Side-chain changes in a minibinder directed at a ricin B lectin domain

The target is a ricin B lectin domain-containing protein from sordariomyceta, possibly one domain of a longer chain: MSDYTGPGVYEISPANALGKRVSAWGGATTSGTAVKLYSPAQAENLIWEIVAAGGERGDPETGNRQYHIIGVQSGLLLCAAQDGTDTDVTLSTRSVRHGSSRWEIIPAKNGYYQFASALNRNKWLAVRGQLNADGTPLMTYAKTDAPHFQFKLSKPNF

The starting design is a minibinder of 85 residues: LSEVFKSEEELDAYVDRKAEEILASGYPPREKMLLIALLLLAVSYAEERGDFELLVEALEEIGRAIRRGEPARELIRRFQAKVEQ

Predicted structure:
């Protein structure tokens, strides 16, 4: 069960590997930083801030609100590939208006959440290959209802 | 988009430049994140309200404050109050 109550500060855990966290790899703070699974720690590179990307209005086409997901350590945006290809997500400086820096947050069953890229809403944040090891990349990929597309949002414990 | 920004590309370039100024500052990472989050919120409100003059005023003041060494927490407090107007 997620602690998600809207914009705020969270740790993010994939449902296929609830013991892991979405992390800014190596604690890096530069544009292009990889985003990968890592074991829990009291570290800022495991902490994310979700903020509204379009005021209080949703996307006019879908009605869904869009968000930026910001690495707390770096201040950079979680981004899909700018050209929309299926590949690893990064922390980057990107235009706040570009769809690759914007996400729709969609409730899943059992209190998890799904992150659809605003660049292509059929492409969701996923754990590459359904793997569960530290260093496993996060990427965007054609959506399914499988657990590696679903995420638990938890309040940080430090 | 307006008489301040003639295109989305022009707005995006301006916002990106201001985000880079914050990231290049000497502020601690958490304070950088808070300023970036406020910047993004301000852009969203400007788009919703059509008030890009106030956006430019706020973001230029952030640049000046960084250059003169204003403590990050003071800048964040001032900027948050301005955005919430």
């Amino acid at each position: 069960m997620s602690d998600y109550t809207g914009p705020g500060v969270y740790e993010i855990s994939p449902a296929n590997a609830l013991g892991k966290r979405v992390s800014a790899w190596g604690g890096a703070t530069t544009s292009g930083t990889a985003v990968k699974l890592y074991s829990p720690a009291q570290a800022e590179n495991l902490i994310w801030e979700i903020v509204a990307a379009g005021g209080e209005r949703g996307d006019p086409e879908t009605g869904n609100r869009q968000y930026h997901i910001i690495g707390v350590q770096s201040g950079l945006l979680l981004c899909a590939a700018q050209d929309g290809t299926d590949t690893d997500v990064t922390l980057s400086t990107r235009s706040v208006r570009h769809g690759s820096s914007r996400w729709e947050i969609i409730p899943a069953k059992n209190g998890y959440y799904q992150f659809a890229s605003a660049l292509n809403r059929n492409k969701w944040l996923a754990v590459r290959g359904q793997l569960n090891a530290d260093g496993t990349p996060l990427m965007t990929y054609a959506k399914t209802d499988a657990p590696h597309f679903q995420f638990k949002l938890s309040k940080p414990n430090f | 988009l307006s008489e301040v920004f003639k295109s989305e590309e022009e707005l995006d370039a301006y916002v990106d430049r201001k985000a880079e100024e914050i990231l290049a500052s000497g502020y601690p990472p958490r304070e950088k994140m808070l300023l970036i989050a406020l910047l993004l919120l301000a852009v969203s409100y400007a788009e919703e309200r059509g008030d890009f003059e106030l956006l430019v005023e706020a973001l230029e003041e952030i640049g000046r404050a960084i250059r003169r060494g204003e403590p990050a927490r003071e800048l964040i407090r001032r900027f948050q109050a301005k955005v919430e107007q």

The site combines a strand surface, including target E49, V51, H68, I70 and G75 to L77, with neighbouring loops, notably V72 to S74 and T93 to R97. The binder's first helix lies along the latter loop, and its second crosses the strands. All structures and binding outcomes here are computed, and none is measured. Each mutant is made from the best design so far, called the incumbent, and is compared with it.

1. Judged against the starting design, I36M has a far firmer predicted hold on the target. On the second helix, the isoleucine only grazes target G75, whereas methionine settles against it. Glycine leaves its backbone exposed, and a long, unbranched side chain plausibly reaches that surface more easily. Binder D16 also gains a hydrogen bond to the backbone of target V96. I36M is carried forward.

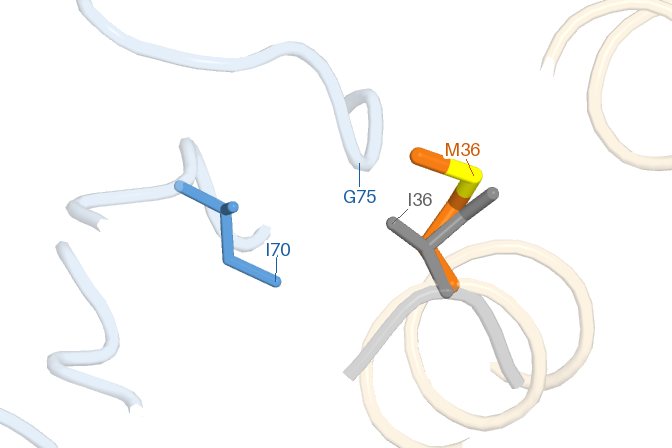
I36M beside target I70 and G75, with the old side chain gray, the new one orange and target residues blue. Dashes in these pictures mark polar contacts in a single prediction; a bond that most other predictions lack is treated as absent in the text.

2. For M33S, the modelled interaction is likely better than the incumbent's. The methionine, also on the second helix, lies across target E49, I70 and V72. Serine keeps only the V72 contact but adds a hydrogen bond to that residue's backbone. Reduced bulk, the new bond or both may account for the gain, and the change is retained.

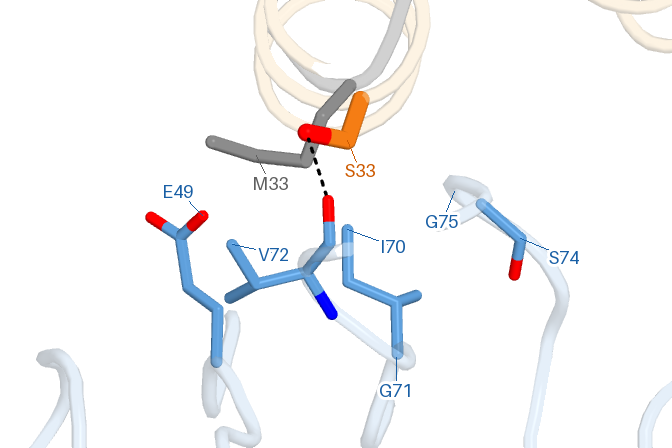
M33S with target E49, I70, V72 and G75.

3. L11Q/M36L is predicted to be a weaker binder than the incumbent. On the first helix, glutamine gives up the leucine's contact with target R97. The binder also adopts a different pose, in which L36 meets target V96 instead of G75. The two changes cannot be separated, and both are discarded.

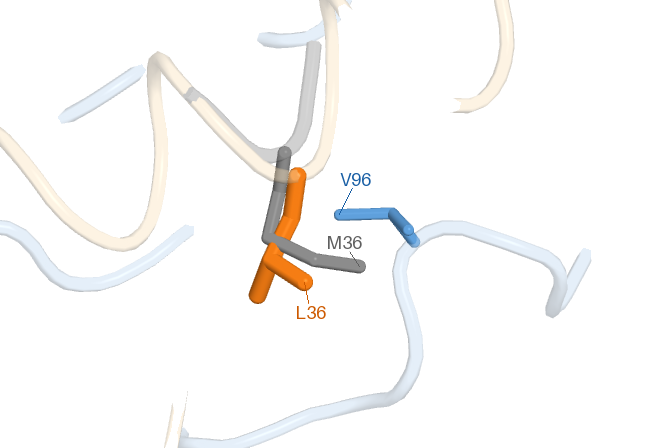
M36L near target V96, with the old binder superposed on the new pose.

4. With E47Q, predicted affinity falls sharply. The glutamate on the second helix forms salt bridges with target R97 and R102 and a hydrogen bond to the G54 backbone. Glutamine, similar in size but neutral, manages only a hydrogen bond to R97. This arginine-rich region appears to need the negative charge, and E47 stays.

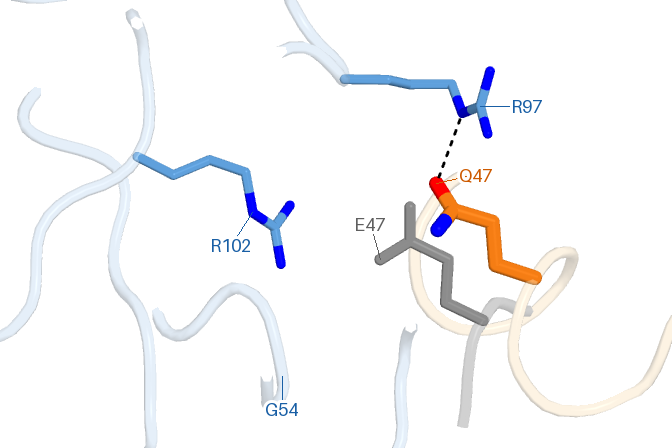
E47Q with target G54, R97 and R102.

5. In mutant A19K/R30K, predicted binding is greatly diminished. In the incumbent, A19 on the first helix lightly touches target T93 and V96, and R30 on the second just reaches target E44. The mutant cannot be placed reliably, so its contacts are unknown. Lysine may be too large for position 19, but neither change is tested alone, and neither is kept.

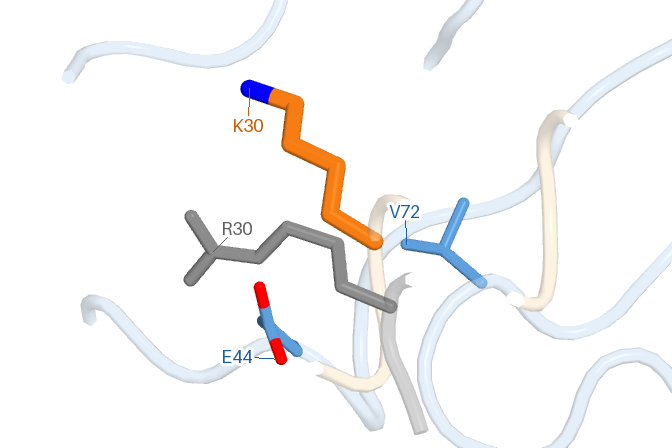
R30K near target E44 and V72.

6. E8R/S33A has a far looser computed hold on the target than the incumbent. Again no dependable pose emerges. Arginine replaces a first-helix glutamate that pairs with target R97, and alanine removes the hydroxyl available to bond with the target V72 backbone. Charge repulsion is a plausible cause, although the pair does not isolate it. The incumbent stands.

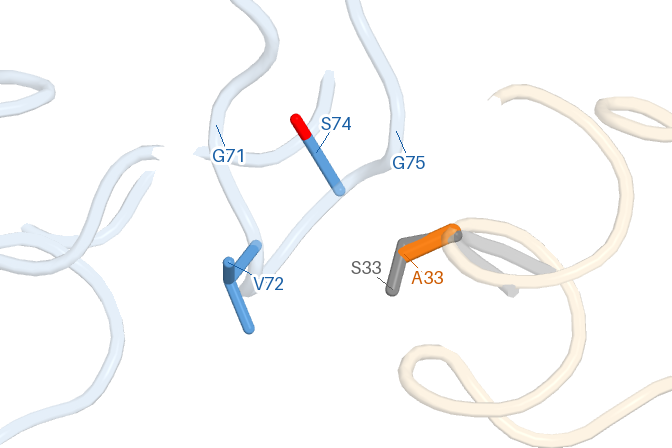
S33A near target V72, S74 and G75, with the mutant superposed on the earlier design's pose.

7. The modelled interaction of L11M/L40I is likely much worse than the incumbent's. Methionine preserves the contact with target R97. In the middle of the second helix, isoleucine still meets target V51 and H68 but exchanges V96 for I70. Binder D16 meanwhile loses its hydrogen bonds to the target S95 and V96 backbone, suggesting that the first helix is seated less well. Both changes are dropped.

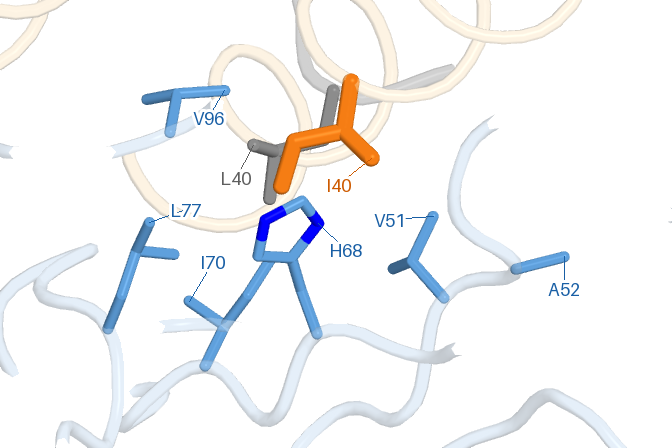
L40I among target V51, H68, I70, L77 and V96.

8. E8D/D16G is expected to bind far more weakly than the incumbent. The shorter aspartate at position 8 still pairs with target R97. Glycine, however, forfeits the contact with target R94 and the hydrogen bonds to the S95 and V96 backbone, and it may also destabilize the first helix. The contacts point toward position 16, without proving it responsible. Neither change is retained.

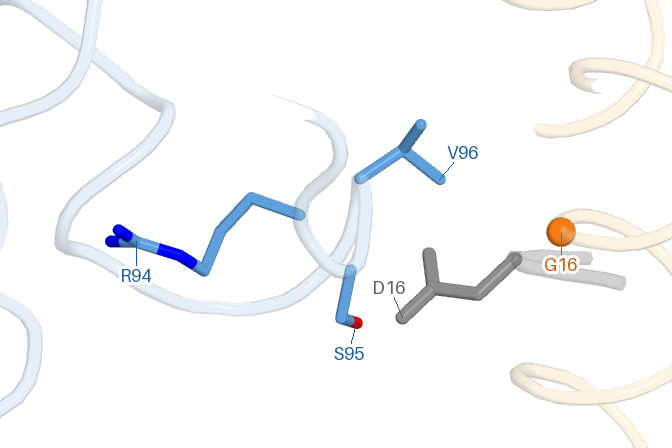
D16G beside target R94, S95 and V96.

9. L23V raises predicted affinity above the incumbent's. Late in the first helix, leucine rests on target G75 and T93, and valine reaches L76 as well. Binder D16 and A19 now pack against target T93, so the shorter side chain may let the helix sit closer. The gain comes despite the loss of hydrogen bonds from binder D16 and S33 to the backbone of target S95 and V72, respectively. L23V joins the incumbent.

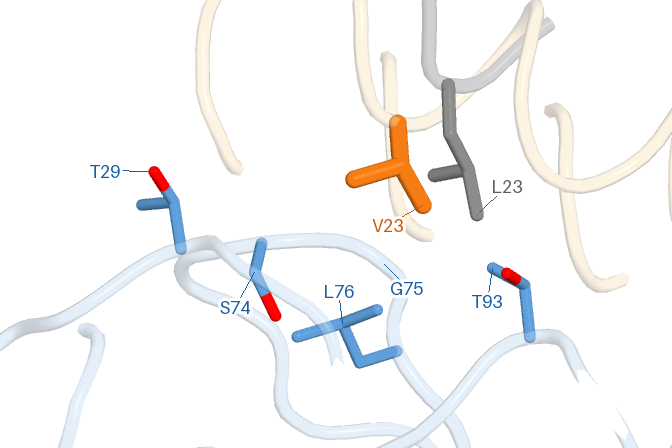
L23V with target G75, L76 and T93.

10. Mutant P29K/S33H shows diminished binding in the prediction. At the start of the second helix, proline touches target E44 and Q73, while lysine keeps only Q73. Histidine preserves the hydrogen bond that S33 now makes to target E49 and packs more widely, adding E49 and I70 to V72. Either the lost proline or renewed bulk at position 33 could be costly, and the pair is set aside.

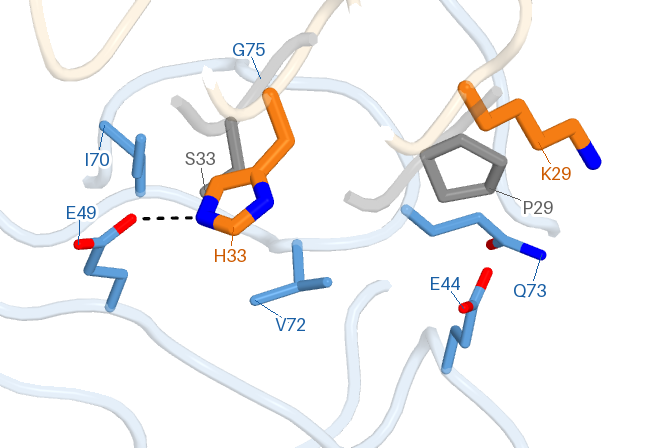
P29K/S33H with target E44, E49, I70, V72 and Q73.

11. Against the incumbent, the predicted hold of R30M is neither firmer nor looser. Methionine trades the arginine's hydrogen bond to the target F158 backbone for nonpolar contact with V72. Either the two interactions are of similar worth or this position contributes little. R30 remains.

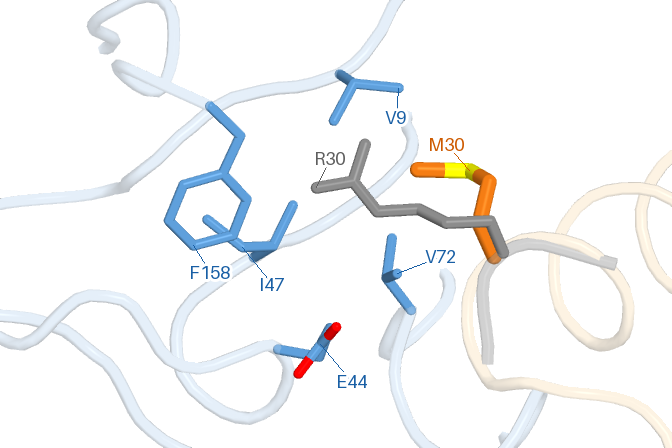
R30M near target E44, V72 and F158.

12. For S33V, the modelled interaction is likely about equal to the incumbent's. Valine cannot form the serine's hydrogen bond to target E49, but packs against E49, I70 and V72. A hydroxyl therefore seems dispensable here, and compactness may be what serine and valine offer over methionine. The incumbent keeps S33.

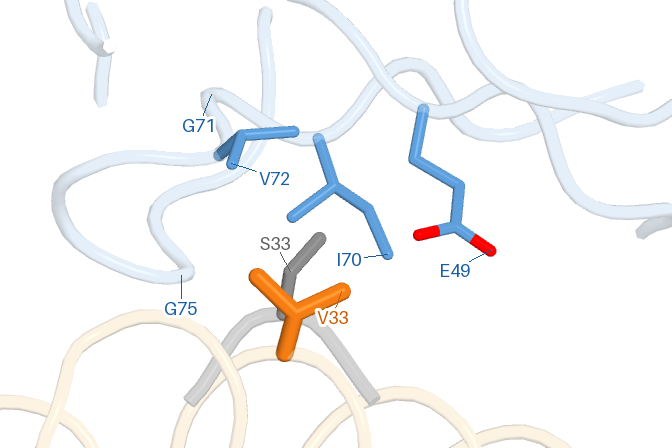
S33V with target E49, I70 and V72.

13. L40F is by a wide margin a weaker predicted binder than the incumbent. Leucine sits among target V51, H68, I70 and L77, whereas phenylalanine keeps the last three and exchanges V51 for V96. Binder M36 loses contact with target I70, and binder S44 loses its hydrogen bond to the target G54 backbone. The ring is probably too bulky for the second helix to lie as before, and L40 stays.

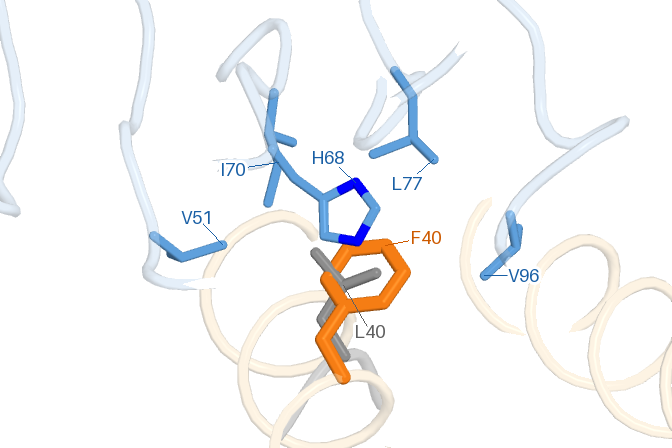
L40F among target V51, H68, I70, L77 and V96.

14. With L11A/D16N, computed affinity increases relative to the incumbent. Alanine retains little of the leucine's contact with target R97. Asparagine keeps the packing on target T93 and R94 and the hydrogen bond to the V96 backbone, and adds one to the R94 backbone. An amide can both donate and accept hydrogen bonds, which suits an exposed loop, but the credit cannot be assigned to either change alone. Both are carried forward.

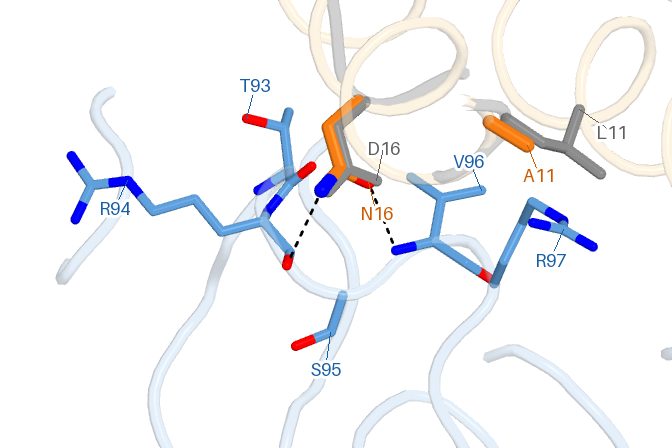
L11A/D16N along the target loop from T93 to R97.

15. In mutant A11K, predicted binding is essentially preserved. Lysine restores packing against target R97, which alanine hardly reaches, but brings a positive charge close to that arginine. The two effects may cancel. A11 is kept.

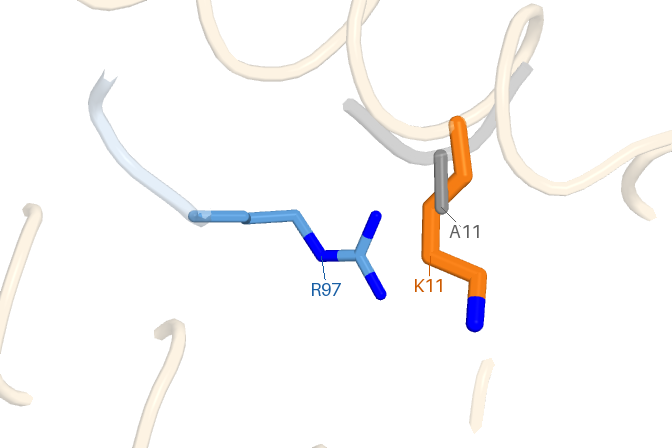
A11K beside target R97.

16. L34F/L40I has a looser predicted hold on the target than the incumbent. On the second helix, phenylalanine packs against target E49, which L34 scarcely touches. Isoleucine at position 40 keeps target H68 and I70 but exchanges L77 for V51, and binder N16 loses contact with target T93. Both mutants containing L40I fare worse, which hints that branching near the backbone fits poorly here, though it is never tested alone. The pair is discarded.

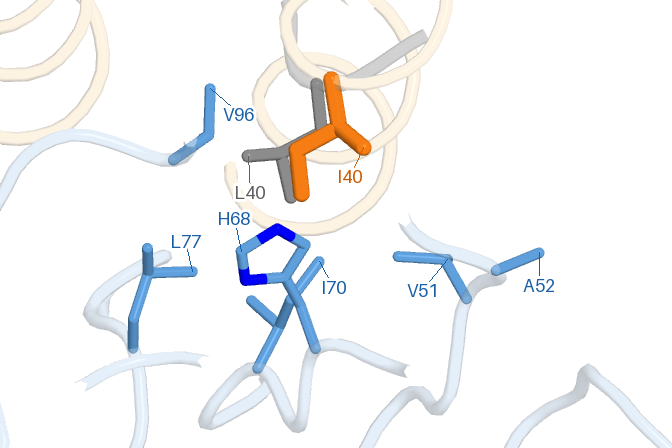
L40I with target V51, H68, I70, L77 and V96.

The best design overall is thus L11A/D16N/L23V/M33S/I36M. Its interface is modelled with confidence, and it is predicted to bind far better than the starting design.

Its sequence is: LSEVFKSEEEADAYVNRKAEEIVASGYPPREKSLLMALLLLAVSYAEERGDFELLVEALEEIGRAIRRGEPARELIRRFQAKVEQ

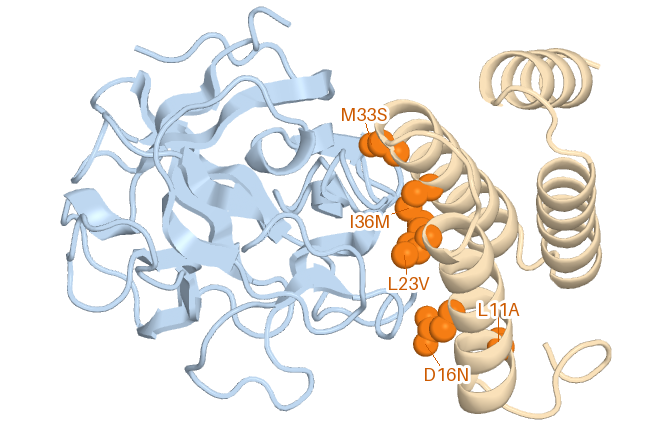
The final complex, with the target pale blue, the binder pale orange and the side chains that differ from the start as orange spheres.

For this target, the predictions favor a nonpolar centre fitted closely to the strand surface. On the binder, that means methionine at 36 over target G75 and I70, leucine at 40 against target H68, I70 and L77, and valine at 23 beside target L76 and T93. Position 33 appears best served by a compact residue, serine or valine, next to target E49 and V72.

Around this centre, they favor acidic side chains facing target R97, most clearly binder E47, accompanied by E8 and D12. Position 16 appears to need a side chain that can hydrogen-bond to the backbone of the target loop from R94 to V96, as asparagine does in the best design. Positions 11 and 30 each tolerate a quite different side chain. The clearest things to avoid are neutralizing E47 and placing phenylalanine at 40. On the weaker evidence of paired changes, the predictions also disfavor arginine at 8, glycine at 16, lysine at 19 and isoleucine at 40.